# Shaping an antibody interface against a ParE toxin

The target is toxin ParE1/3/4 from Mesorhizobium, possibly a single domain of it: MAYKVTYRPLAVGDLDRIYDFIALDSAERAFSYVSRIRDHCDKLSEMPERGVPRDDLAPGVRTLSFERRVLIAYRVDHNAVRIVRVFYAGQDFPSEWVES

The starting binder is an antibody Fv: VH: EVQLQQSGPELVQPGASVKISCKTSGYDFTDLIFHWVKQSHGKSLEWIGGIIPLLNFASYKQSFKDKATLTVDKSSSTAYMELNSLTSEDSAVYYCATDGYKYWGQGTLVTVSA VL: DILLTQSPAILSVSPGERVSFSCRASQSVGDYLHWFQQRINGSPRLLIEYASDLKSGIPSRFSGSGSGTDFTLTINSVESEDIADYYCQQNLYPPYTFGSGTKLEIK

Computed backbone of the complex, before any changes:
């Protein structure tokens, strides 16, 4: 059974900021990197529980790392994987969890 | 499951433009990343470029930067590629693909007649 | 641009034989190497992603191996429906590139 992978508003903003940061150096590399992050998230459609449980961040949250520099935070619903945040290397975890 | 339906074949004159559509169903359009691929008769596949609807950003292979324009229309769940200043070298089948190339359209044959 | 060199250009085998397709990258692409099948008059079909991950719905006779620069697609026991062109593709570094393809023929 395949889950639909969707992106919450804060995750969209997170991806946009990652893109903008890399695009200062290369727009082509920014496109590739964001595309690979999203491709990695898509694997959750078939393996939604592969990420590490992180109820310490918020109830029901799981995290999945990508290329040592990105931490993807998501939740699993009945039919969907909801990407709630995408953290890039060098970001501190928020002292208070905020998601959309 | 995502379905990609492309617009039909095009027979055009040299110097004309063509706009190929790729309509999606079965998935949220903004959650996809679209790629466009050219295949000339009897030849391999060539990546033209891609577009991320969520961010409205496109990236192109250098050789196509002056040839192709990628756009999206979120309200109709359709990705577009416009090819301009067509020559016989542009005659090919053009594919849209998405989600890590997991889903492909059926292809659009473009024939540029002399 | 990353050049993907596929060899041989044509494989001609009998049903039931084991066959291997080679793809060599001009520089390392890690495991961001994917394999596609294209039957005559068809669209490309993804078989293997990330060098070795067999896609759901693809017969288990297909497998992939390798990393970095040297990659192999294998069909354990070839069937007549496997007549097609096979392409490798990398998506680590833009522009994304495809190999020149290997045509599989059944004797």
């Amino acid at each position: 059974m395949a889950y639909k992978v969707t992106y919450r508003p804060l995750a969209v903003g997170d991806l946009d900021r990652i893109y903008d940061f890399i695009a200062l150096d290369s727009a082509e590399r920014a496109f590739s990197y964001v595309s690979r992050i999203r491709d990695h998230c898509d694997k959750l459609s078939e393996m939604p529980e592969r990420g590490v449980p992180r109820d310490d961040l918020a109830p029901g949250v799981r995290t999945l790392s990508f290329e040592r520099r990105v931490l993807i935070a998501y939740r699993v619903d009945h039919n969907a994987v909801r990407i709630v945040r995408v953290f890039y290397a060098g970001q501190d975890f928020p002292s208070e969890w905020v998601e959309s | 499951e995502v379905q990609l339906q492309q617009s039909g074949p095009e027979l055009v004159q040299p110097g004309a433009s063509v706009k190929i559509s790729c309509k999606t169903s079965g998935y949220d359009f903004t959650d996809l990343i679209f790629h466009w691929v050219k295949q000339s008769h009897g030849k391999s596949l060539e990546w033209i470029g891609g577009i991320i609807p969520l961010l409205n950003f496109a990236s192109y292979k250098q050789s196509f930067k002056d040839k192709a324009t990628l756009t999206v229309d979120k309200s109709s769940s359709t990705a577009y590629m416009e090819l301009n200043s067509l020559t016989s070298e542009d005659s090919a089948v053009y594919y849209c693909a998405t989600d890590g190339y997991k889903y492909w359209g059926q292809g659009t044959l473009v024939t540029v007649s002399a | 641009d990353i050049l993907l060199t596929q060899s041989p250009a044509i494989l001609s085998v009998s049903p039931g034989e084991r066959v291997s397709f080679s793809c060599r990258a001009s520089q390392s692409v890690g495991d961001y190497l994917h394999w596609f099948q294209q039957r005559i008059n068809g669209s490309p079909r993804l078989l293997i992603e990330y060098a070795s991950d067999l896609k759901s719905g693809i017969p288990s006779r297909f497998s992939g191996s390798g990393s970095g620069t040297d990659f192999t697609l294998t069909i354990n026991s070839v069937e007549s429906e496997d007549i097609a062109d096979y392409y490798c593709q990398q998506n680590l570094y833009p522009p994304y590139t495809f190999g020149s393809g290997t045509k599989l023929e059944i004797k």

The site is mostly helical. It includes hydrophobic residues such as Val12, Tyr19 and Phe31, charged ones such as Arg36, Arg38 and Lys43, a strand from Lys4 to Tyr7, and Glu67 in a loop. Binder residues carry the prefix VH or VL, and all others belong to the target. Numbering is sequential along each chain.

All structures and binding effects here come from computation rather than experiment. Each variant is built on and compared with the baseline, the best design so far.

## CDR-H2 and CDR-H3

What does VH Leu54Glu do to the starting design? The modelled interface deteriorates sharply. The leucine in CDR-H2 rests against Val12, whereas the variant has no reliable binding pose. Placing a charge beside a hydrophobic side chain may be costly in this loop as it stands, but without a pose the cause is uncertain.

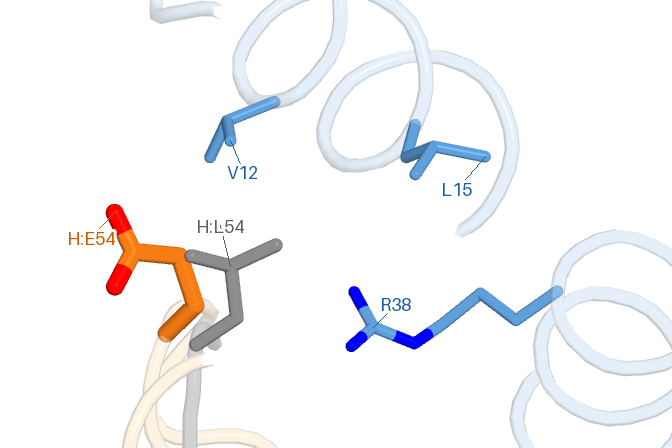
VH Leu54Glu near Val12, Leu15 and Arg38, with the old side chain gray, the new one orange and target residues blue. These views use one predicted model apiece and draw its polar contacts as dashes; the discussion ignores those that don't recur across predictions.

How does VH Gly100Val fare in CDR-H3? Predicted binding is essentially unchanged. Glycine only grazes Asp39, while valine packs against it. A greasy side chain has little to offer a carboxylate, which may be why the added contact earns nothing. The baseline keeps its glycine.

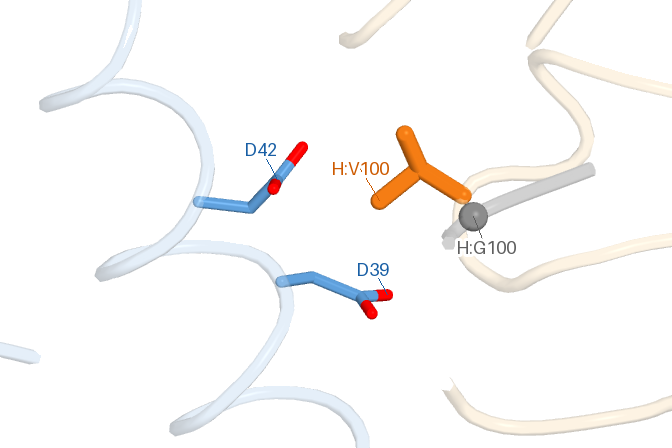
VH Gly100Val with target Asp39 and Asp42.

What about VH Asp99Met, one position earlier? This mutation is predicted to improve binding and joins the baseline. The aspartate sits close to Asp42, pairing two negative charges, whereas neutral methionine packs against that residue. VH Asp31 also gains contact with Thr6. Relief of repulsion is the likeliest source of the benefit.

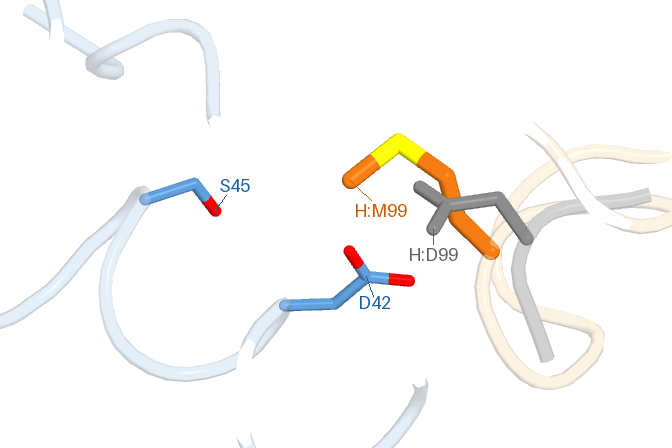
VH Asp99Met with target Asp42 and Ser45.

## The VL loops and nearby VH positions

What follows from VL Tyr50Phe in CDR-L2? The modelled interface deteriorates, so tyrosine stays. Both rings lie against Lys43, and the contacts do not explain the difference. The mutation removes only a hydroxyl, so a wholly nonpolar side chain may suit these charged surroundings less well.

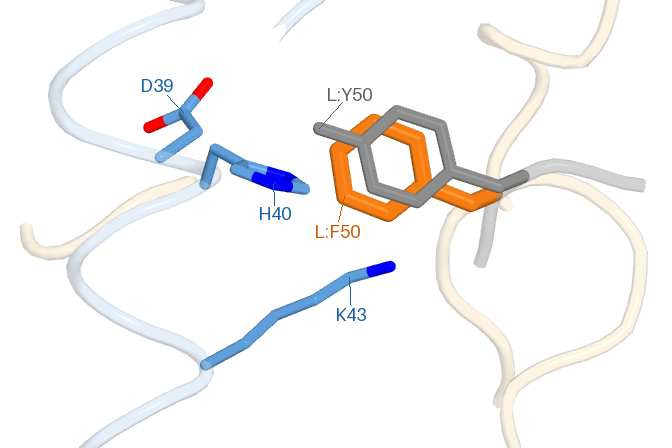
VL Tyr50Phe with target Asp39, His40 and Lys43.

How does the combination VH Pro53Ile + VH Leu54Glu + VL Pro94Ala behave? The modelled interface improves, and all three mutations enter the baseline. VH position 53 makes no lasting target contact before or after. VH Glu54 keeps the leucine's packing on Val12 but loses its current contact with Tyr7. In CDR-L3, VL Ala94 only brushes Glu28 and Ser32, where proline packs against both.

Elsewhere, VL Tyr96 gains contact with Phe31. The VH Lys65 salt bridge to Glu28 disappears, as do the VH Asp31 contact with Thr6 and the VL Leu92 backbone hydrogen bond to Ser32. These changes do not explain the gain, and no single mutation can take credit. Yet the glutamate that is so damaging alone is now accommodated, perhaps because replacing the prolines lets the loops settle differently.

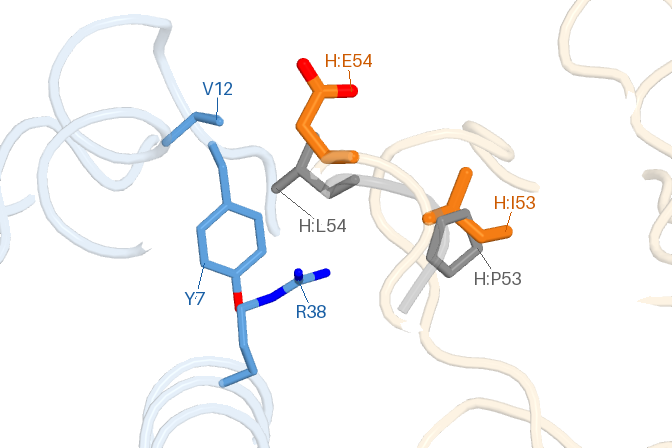
VH Leu54Glu and VH Pro53Ile with target Tyr7, Val12 and Arg38.

Where does VH Leu32Phe in CDR-H1 lead? It is predicted to impair binding and is dropped. Leucine and phenylalanine both lie at the edge of contact with Arg38, and VL Tyr93 gains packing on Arg29. Nothing there accounts for the loss, though the larger ring may disturb the loop's own packing.

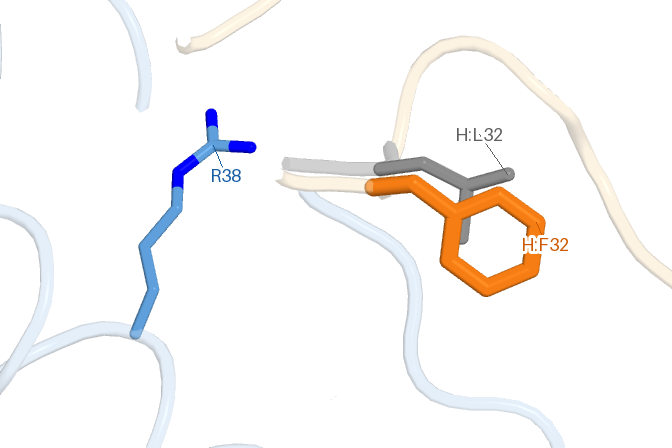
VH Leu32Phe with target Arg38.

Back in CDR-L2, what is the effect of VL Tyr50Asn? The modelled interface holds about level, and tyrosine remains. The shorter asparagine hardly reaches Lys43, so ring packing seems dispensable here. Considered alongside phenylalanine, on an earlier baseline, this suggests that a polar group matters more than an aromatic one.

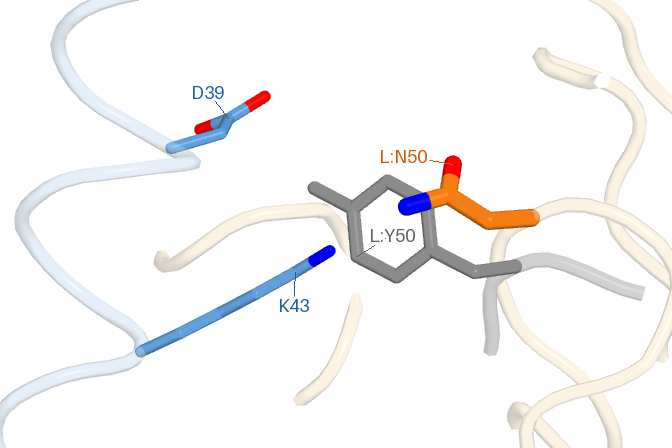
VL Tyr50Asn with target Asp39 and Lys43.

What happens with VL Leu92Lys in CDR-L3? Predicted binding scarcely moves, and leucine is retained. Both residues pack against Arg36 and hydrogen-bond to it through their backbone. That bond needs no particular side chain, and lysine's flexible stem may supply the packing while holding its charge away from the arginine.

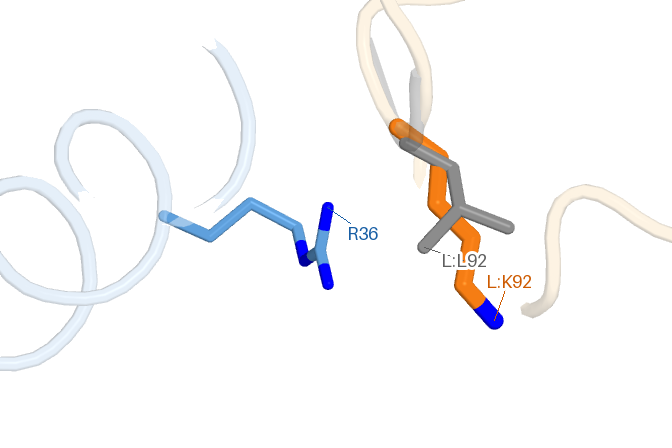
VL Leu92Lys with target Arg36.

And VL Tyr32Val, in CDR-L1? It is predicted to impair binding severely, so the baseline stands. Tyrosine lies against Arg36 and hydrogen-bonds to Glu67, while valine makes only glancing contact with the arginine and loses the bond. An aromatic face suits arginine's flat, charged tip, and a hydroxyl suits a carboxylate. Losing both roles probably explains the size of the effect.

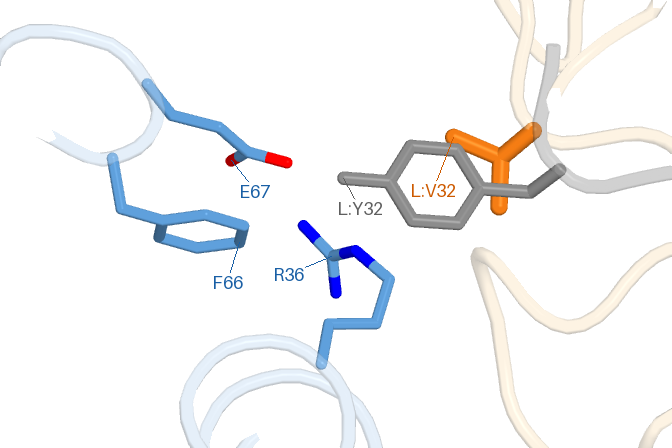
VL Tyr32Val with target Arg36, Phe66 and Glu67.

## CDR-H1 and CDR-H2

What is the net effect of VH Tyr27Ile + VH Asp31Ser + VH Leu55Asp? The modelled interface is about as good as before, and none is carried forward. VH Ile27 gives up the tyrosine's packing on Lys4 and its hydrogen bond to the Val5 backbone. VH Ser31 keeps contact with Tyr7 but loses a backbone hydrogen bond to Arg38. VH Asp55 trades packing on Val12, Leu15 and Asp16 for a salt bridge to Arg38, while bringing its negative charge close to Asp16.

Around them, VH Glu54 also pairs with Arg38, VH Ile52 packs against that arginine, and VH Asp28 meets Lys4, while VL Tyr96 leaves Ser32. Gains and losses plausibly cancel, though the individual effects cannot be separated.

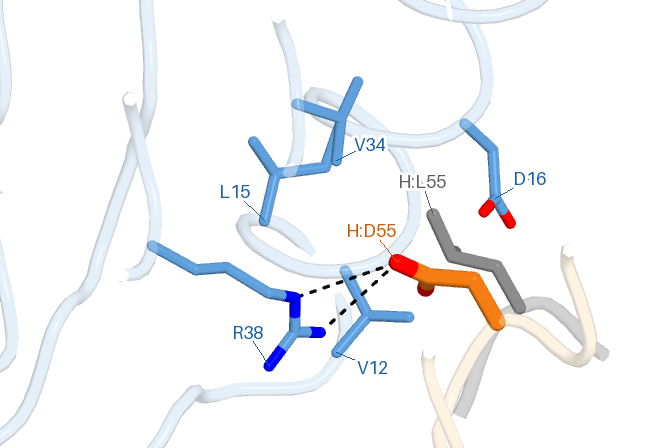
VH Leu55Asp with target Val12, Leu15, Asp16, Val34 and Arg38.

What comes of VH Gly50Arg in CDR-H2? The modelled interface deteriorates drastically, and glycine stays. It lies just within reach of Phe31, whereas the arginine variant yields no trustworthy pose. A long, charged side chain probably cannot fit where the binder meets this hydrophobic ring.

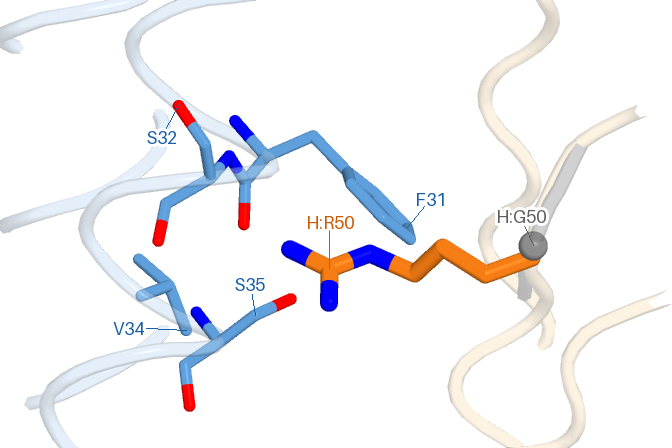
VH Gly50Arg, with the variant laid onto the earlier design's pose, beside target Phe31, Ser32, Val34 and Ser35.

How about VH Ser59Gly, further along the same CDR? This variant is predicted to impair binding and is set aside. Serine packs against Phe31, which glycine only skims, and the hydrogen bond from VH Tyr27 to the Val5 backbone also vanishes. Even a small side chain may help seat the helix, while glycine could leave a gap or loosen the backbone.

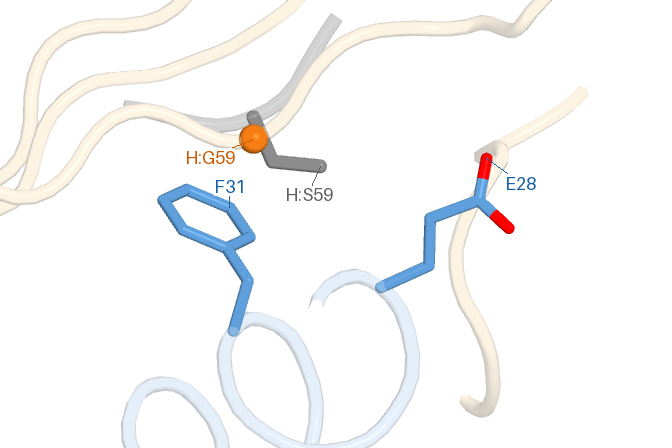
VH Ser59Gly with target Glu28 and Phe31.

What does VH Phe57Val bring to this loop? The modelled interface improves, making this variant the baseline. Phenylalanine contacts Asp16 and Tyr19, while valine keeps only Tyr19, and VL Tyr96 loses its contact with Phe31. Lost contacts alone do not explain a gain. Possibly the compact valine preserves useful hydrophobic packing without crowding Asp16 or screening it from water.

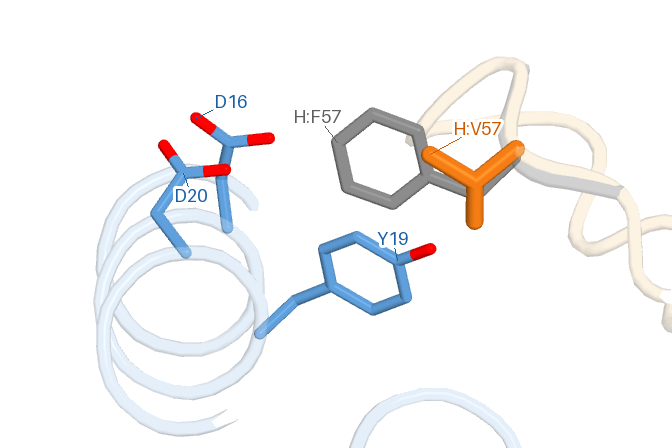
VH Phe57Val with target Asp16, Tyr19 and Asp20.

## CDR-L3

How does VL Leu92Tyr compare? Predicted binding stays much the same, so leucine remains. Tyrosine preserves both the packing and the backbone hydrogen bond to Arg36. VL Asn91 gains a hydrogen bond to Asp39 and VL Tyr96 regains Phe31, but VL Tyr32 loses its bond to Glu67. As with lysine, the position appears tolerant while its hold on Arg36 survives.

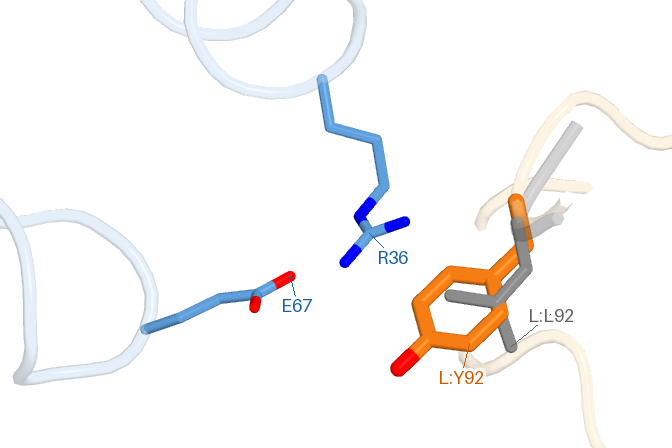
VL Leu92Tyr with target Arg36 and Glu67.

Next door, what does VL Tyr93Glu do? It makes no appreciable difference to the modelled interface and is not adopted. Tyrosine only grazes Arg29, Ser32 and Arg36, and glutamate brushes Ser32 alone. No salt bridge forms, suggesting that an opposite charge in the neighbourhood is not enough without suitable geometry.

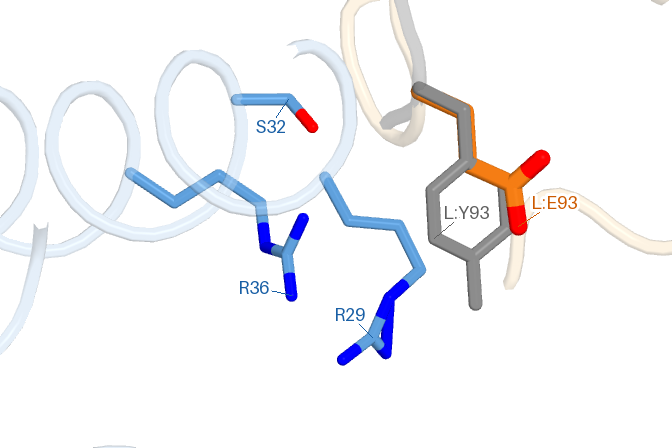
VL Tyr93Glu with target Arg29, Ser32 and Arg36.

## The whole interface

The best design carries VH Pro53Ile + VH Leu54Glu + VH Phe57Val + VH Asp99Met + VL Pro94Ala. Its interface is modelled with confidence, and it is predicted to bind far better than the starting design.

Its sequence is: VH: EVQLQQSGPELVQPGASVKISCKTSGYDFTDLIFHWVKQSHGKSLEWIGGIIIELNVASYKQSFKDKATLTVDKSSSTAYMELNSLTSEDSAVYYCATMGYKYWGQGTLVTVSA VL: DILLTQSPAILSVSPGERVSFSCRASQSVGDYLHWFQQRINGSPRLLIEYASDLKSGIPSRFSGSGSGTDFTLTINSVESEDIADYYCQQNLYAPYTFGSGTKLEIK

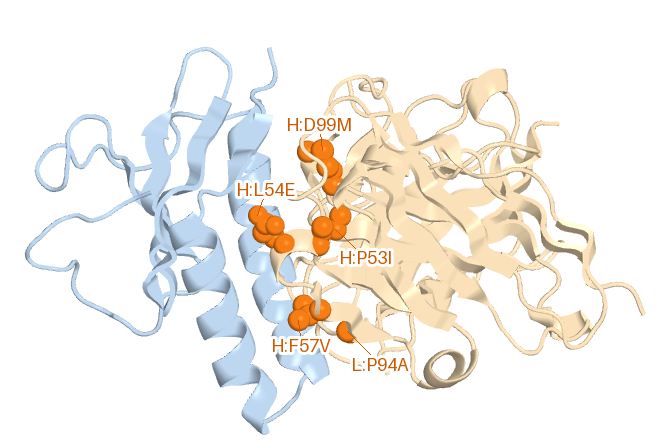
The final complex, with the target pale blue, the binder pale orange and side chains that differ from the start as orange spheres.

The predictions favor tyrosine at VL 32, against Arg36 and Glu67, and a side chain with a polar group at VL 50, beside Lys43. VL 92 holds Arg36 through its backbone and accepts varied side chains. Around Phe31, they favor glycine at VH 50 and serine at VH 59. VH 57 suits a compact hydrophobic residue against Tyr19, and VH 99 a neutral one near Asp42.

The modelled interface also rests on VH Tyr27 and VH Asp31 along the target's strand, and on hydrophobic packing by VH Ile33, VH Ile52 and VH Leu55 against the helices. Salt bridges join VH Lys102 to Glu46 and VL Asp53 to Lys43, though neither is tested by mutation.

The predictions argue against an acid at VH 99, a bulky charge at VH 50, phenylalanine at VH 32 or VL 50, and removing the ring at VL 32. They favor glutamate at VH 54 only together with the two proline replacements.